How can a small protein hold on to a surface where charged and polar groups lie among hydrophobic ones? Any polar group it covers gives up water and needs a partner in return, while the nonpolar parts must fit without crowding. That is the problem facing a 65-residue minibinder at a largely helical site on 2-dehydro-3-deoxyphosphogluconate aldolase / (4S)-4-hydroxy-2-oxoglutarate aldolase from Flavobacteriaceae.

The target sequence is: MDKHTAVALLKKHPLVPLFYNDDRECCKLWIKSCYDGGVRVVEFTNRGEDALDIFAELHQWSRETCPGLVLGIGTVKDLDTAAAFKAAGAGFIVAPVLDIEVGVYCNAENLLWIPGCATLTEMYHGYRHGAGVVKAFPVHTLGGPDFIKSVLAPCPELRIMVSGGVEATRESYDDYIKAGAFCVGTGSSLFSVTGNKSASPEQIRKRCETILSDIS

The starting binder is: MSLEPDLANLSPSARELYERILRRNGVDPSSIDLSTASGRARVREVVLRHGARSRAAIDRAVGRR

All structures here, and all judgments of whether binding rises, falls or holds, are computed rather than measured. Each step makes an edit to the best design so far and is compared with it.

Does S54W reduce the binder's affinity, given that Ser54, in its second helix, hydrogen-bonds to the target's Lys3 and Asn107 and rests against the latter? Yes, predicted affinity falls sharply, and the edit is dropped. The variant cannot be placed on the target with confidence. An indole ring is probably too large for a spot where a small hydroxyl meets polar partners.

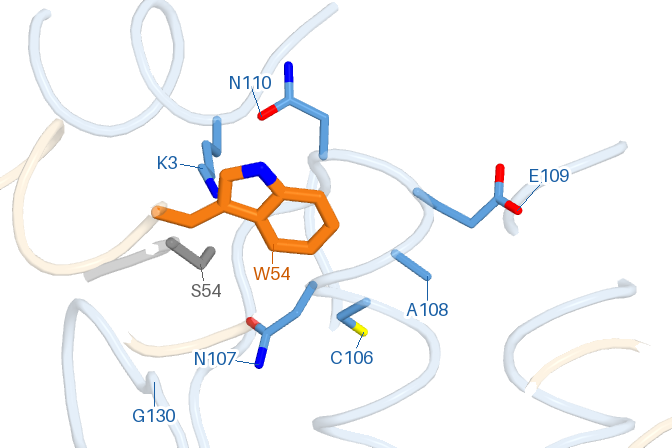
S54W laid onto the earlier pose, with the old side chain in gray, the new one in orange, and target residues including Lys3 and Asn107 in blue. Dashes in these pictures mark polar contacts in a single prediction; the text counts only contacts that most of the models share.

Gly51, in the same binder helix, only grazes the target's Asn107, His129 and Gly130, so what, is the predicted binding consequence of G51T? None. Threonine settles against His129 and binder His50 gains a hydrogen bond to the Asn107 backbone, but binder Leu48, Ser54 and Arg55 each give up some contact. The gains and losses may cancel, and glycine stays.

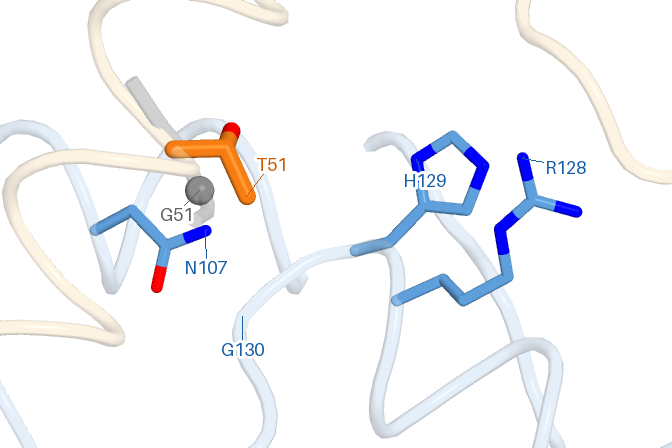
G51T beside the target's Asn107, Arg128, His129 and Gly130.

Is L17A good or bad for binding, when Leu17, in the binder's first helix, lies against the target's Leu79, Val104 and Tyr105? Good, by a large predicted margin, and this becomes the best design so far. Alanine still touches Val104 and Tyr105. Binder Arg20 now meets target Ala108 and binder Ile58 meets target His4, although some packing on target Asn107 is lost. The smaller side chain plausibly lets the helix seat more comfortably.

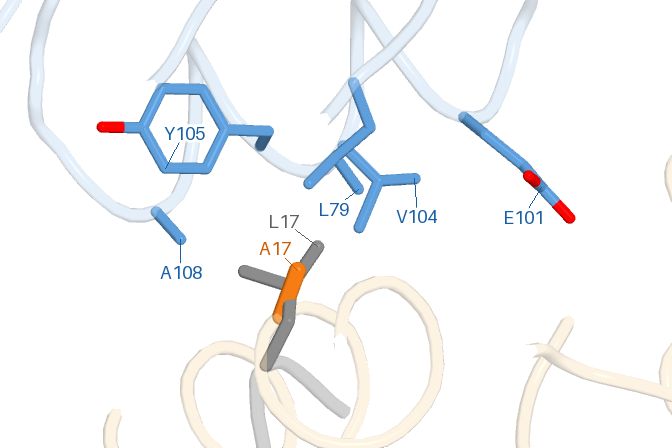
L17A with the target's Leu79, Val104, Tyr105 and Ala108.

Does Y18I, which replaces a first-helix ring resting on the target's Val104, reduce binding? Yes, it is predicted to, so tyrosine is retained. Isoleucine hardly reaches Val104, and a new hydrogen bond from binder Arg65 to the backbone of target Gly180 does not compensate. Being hydrophobic seems insufficient here without the ring's reach.

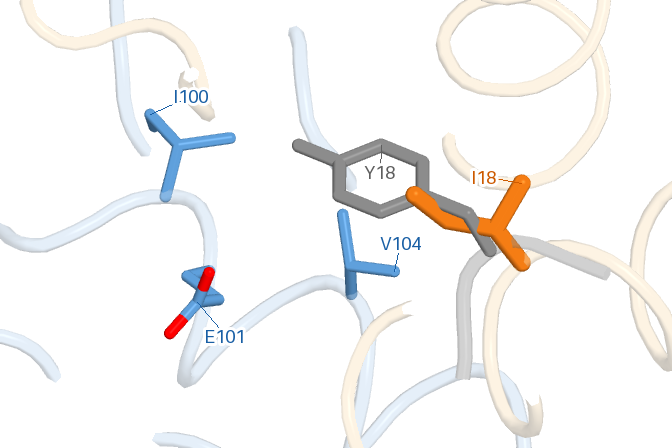
Y18I near the target's Ile100, Glu101 and Val104.

Binder Ala57, in the second helix, has no stable contact with the target at this stage, so is binding up, down or flat after A57S? Flat, according to the prediction, and alanine stays. Serine merely brushes the target's His4, and its hydroxyl apparently finds nothing useful to do.

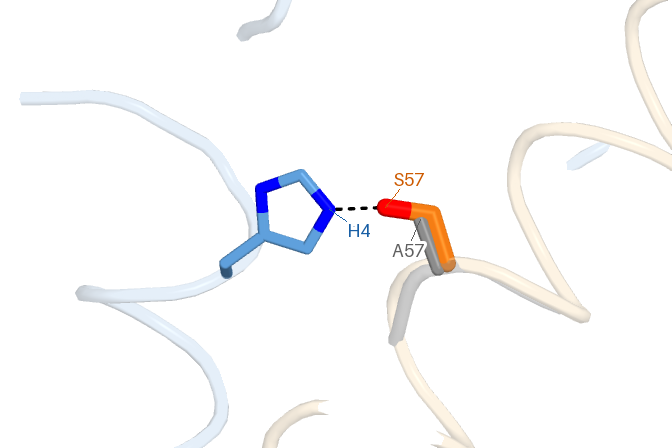
A57S next to the target's His4.

How does R64L, an edit to a residue in the binder's tail with no lasting target contact, fare against the best design so far? It fares far worse in predicted binding and is set aside. Leucine finds no partner either, yet the binder shifts. Its Glu4 loses a hydrogen bond to target His125, while its Pro5 and Ala17 come away from target Glu101 and Tyr105, respectively. Contacts at position 64 do not explain this, though the lost charge might matter.

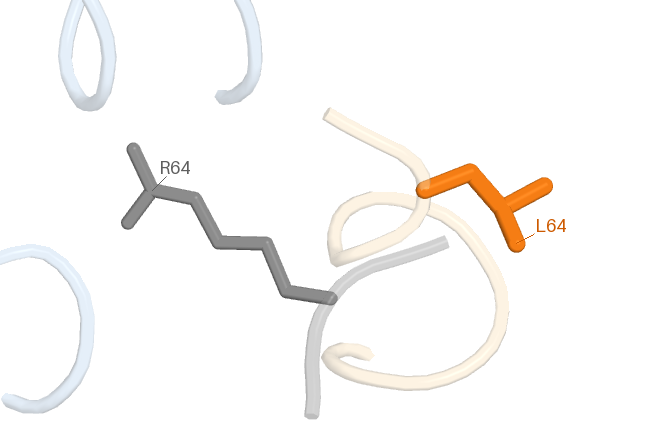
R64L with the old binder laid onto the new pose and no target residue near enough to draw.

Does A14Y reduce affinity, given that Ala14, in the binder's first helix, only skims the target's Leu79 and Glu101? Yes, computed affinity drops steeply, and the edit is discarded. The binder adopts a different pose, with the tyrosine against target Ile100 and His129. This suggests that the original arrangement does not readily accommodate the ring.

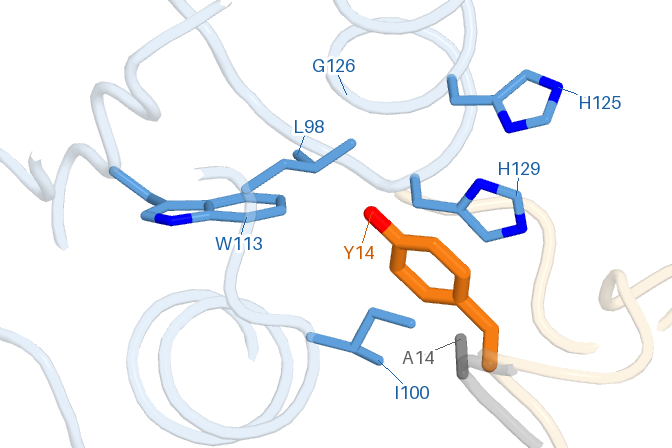
A14Y with the old binder laid onto the new pose, showing target residues including Leu98, Ile100, His125 and His129.

Arg24, in the binder's first helix, hydrogen-bonds to the backbone of target Ala108, so which word describes the predicted effect of R24Q on binding? Improvement. The edit is carried forward alongside L17A. Glutamine makes the same backbone bond, and binder Ala14 now nestles against target Glu101. A backbone carbonyl needs no charged partner, so a shorter, neutral donor may do the job at less cost in flexibility and lost water.

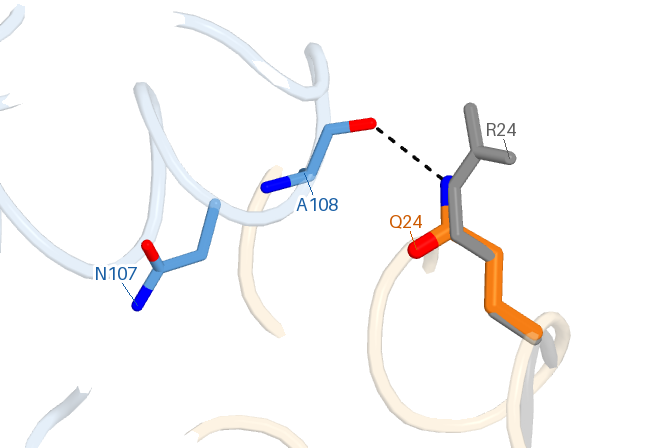
R24Q beside the target's Asn107 and Ala108.

With binder Ala14 now resting on the target's Glu101, is A14W good or bad for binding? Bad, with a large predicted loss, so alanine remains. Tryptophan both touches Glu101 and hydrogen-bonds to it, but the neighboring binder Ser13 loses its bond to target Asp80. Taken with the tyrosine result, this suggests that bulk at position 14 disturbs the helix's seating, even when the ring makes contacts of its own.

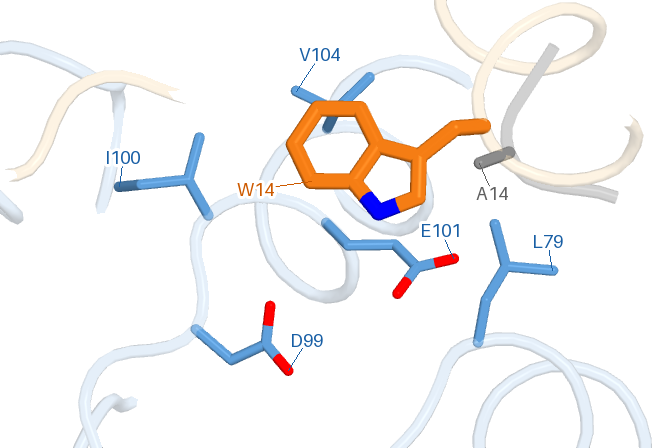
A14W among the target's Leu79, Ile100, Glu101 and Val104.

Does A57S reduce binding in the present design, where binder Ala57 lightly touches the target's His4? No, modelled binding holds, and again the edit is not adopted. Serine makes no persistent contact, so this position seems too peripheral for a hydroxyl to matter.

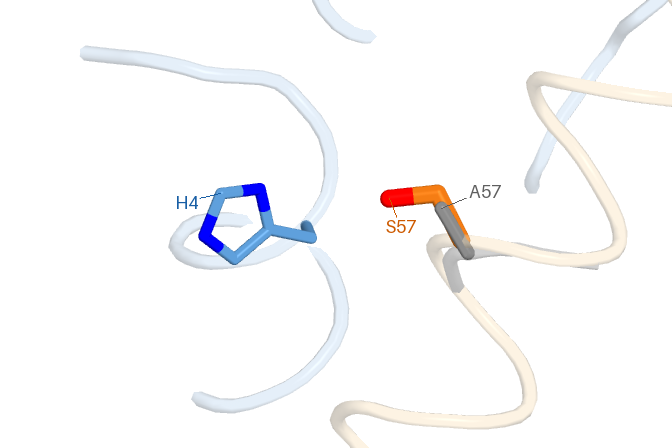
A57S shown with the target's His4.

Ser13, in the binder's first helix, hydrogen-bonds to the target's Asp80, so does S13K send binding up or down, or leave it flat? Predicted binding is flat, and serine is kept. Lysine forms a salt bridge with Asp80 and leans on target Leu79. The cost of ordering and desolvating a long charged chain may offset what these contacts add.

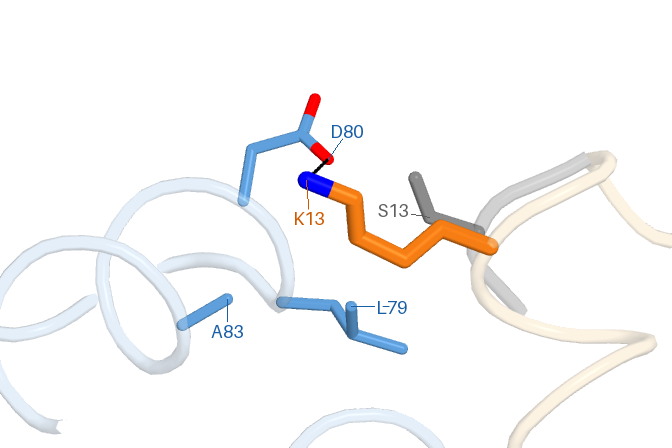
S13K near the target's Leu79, Asp80 and Ala83.

How does S54H compare with the best design so far, in which binder Ser54 hydrogen-bonds to the target's Lys3? It is predicted to bind less well and is left behind. Histidine preserves the bond and also presses against target Lys3, Asn107 and Asn110. Since tryptophan also did poorly here, the added contact may reflect crowding at a position suited to something small.

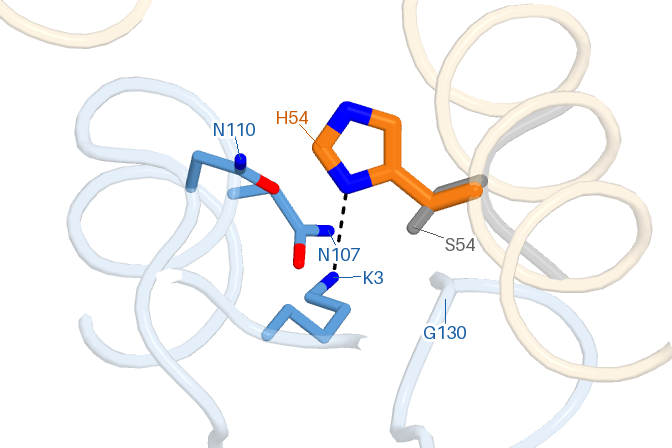
S54H with the target's Lys3, Asn107, Asn110 and Gly130.

Does R65Y lower affinity, when the binder's terminal Arg65 has no settled partner on the target? No, predicted affinity seems steady, and arginine stays. Tyrosine lies against target Arg159 and Phe182, but pinning down a mobile chain end may cost about as much as the packing returns.

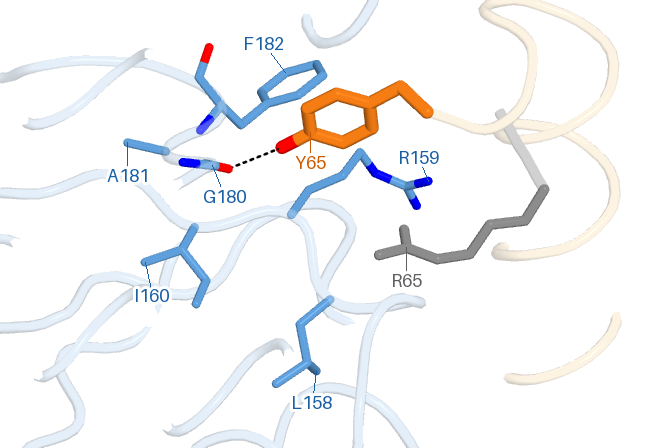
R65Y with the old binder laid onto the new pose, showing target residues including Arg159, Gly180 and Phe182.

Pro5, in the binder's opening loop, sits against the target's Ile100 and Glu101, so what verdict gives the expected binding consequence of P5V? None. Valine covers the same residues, while the hydrogen bond to target His125 passes from binder Glu4 to the backbone of binder Leu3. Either compact nonpolar residue appears to serve, and proline is retained.

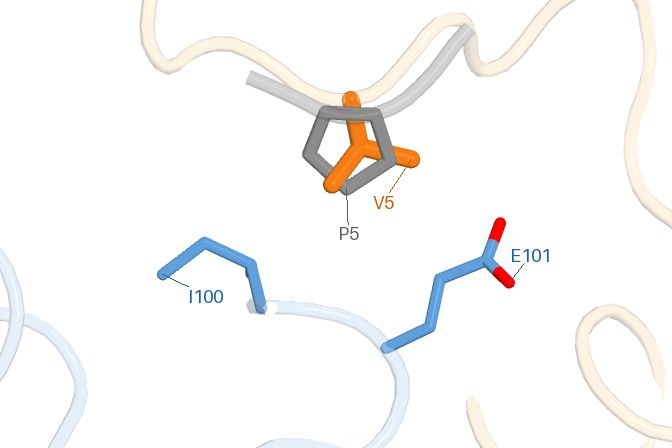
P5V beside the target's Ile100 and Glu101.

Is R55N good or bad for binding, given that Arg55, in the binder's second helix, touches target Tyr127 and hydrogen-bonds to the backbone of target Tyr127 and Arg128? Good, the prediction says, and the edit is kept. Asparagine maintains the packing and the bond at Tyr127 but gives up the bond at Arg128. With the target's Arg128 and Arg159 nearby, a neutral amide plausibly avoids repulsion between like charges.

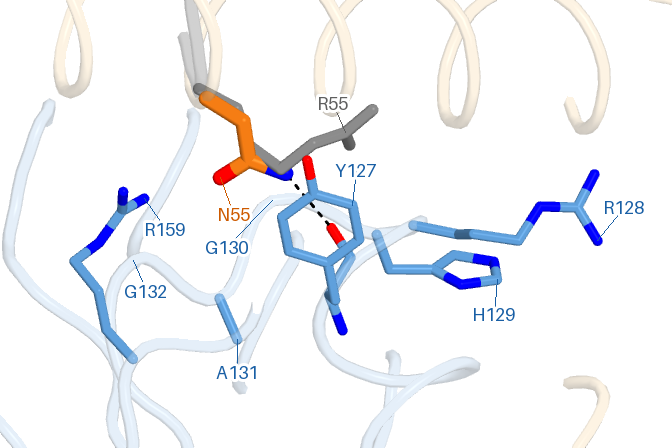
R55N among the target's Tyr127, Arg128, Gly130 and Arg159.

Which design is best overall? It is L17A/R24Q/R55N, which is predicted to bind far better than the start and has a confidently modelled interface.

Its sequence is: MSLEPDLANLSPSAREAYERILRQNGVDPSSIDLSTASGRARVREVVLRHGARSNAAIDRAVGRR

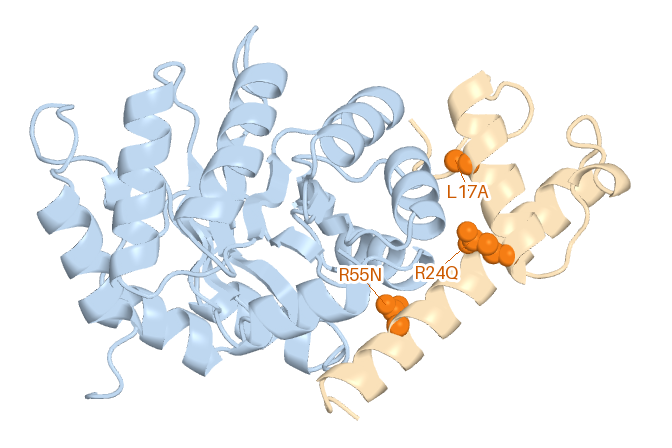
The whole final complex, with the target in pale blue, the binder in pale orange, and the side chains of L17A/R24Q/R55N as orange spheres.

What, then, does this target want from a binder? Along the binder's first helix, the predictions favor a small Ala17 against target Val104 and Tyr105, a small Ala14, and the ring of Tyr18 reaching target Val104. Where binder positions 24 and 55 meet the target backbone at Ala108 and Tyr127, they favor neutral amides over arginine. A small polar Ser54 suits target Lys3, and either serine or lysine at position 13 can partner target Asp80.

The modelled interface also rests on hydrophobic packing by binder Leu3, Ile21, Leu48, Ile58 and Val62, and on salt bridges from binder Arg20 and Asp59 to target Glu109 and Arg159, respectively, although no step tests these positions. The predictions argue against rings at binder positions 14 and 54, leucine at 17 or 64, and isoleucine at 18. Overall they favor side chains sized to their place, since extra contact alone does not reliably raise predicted binding.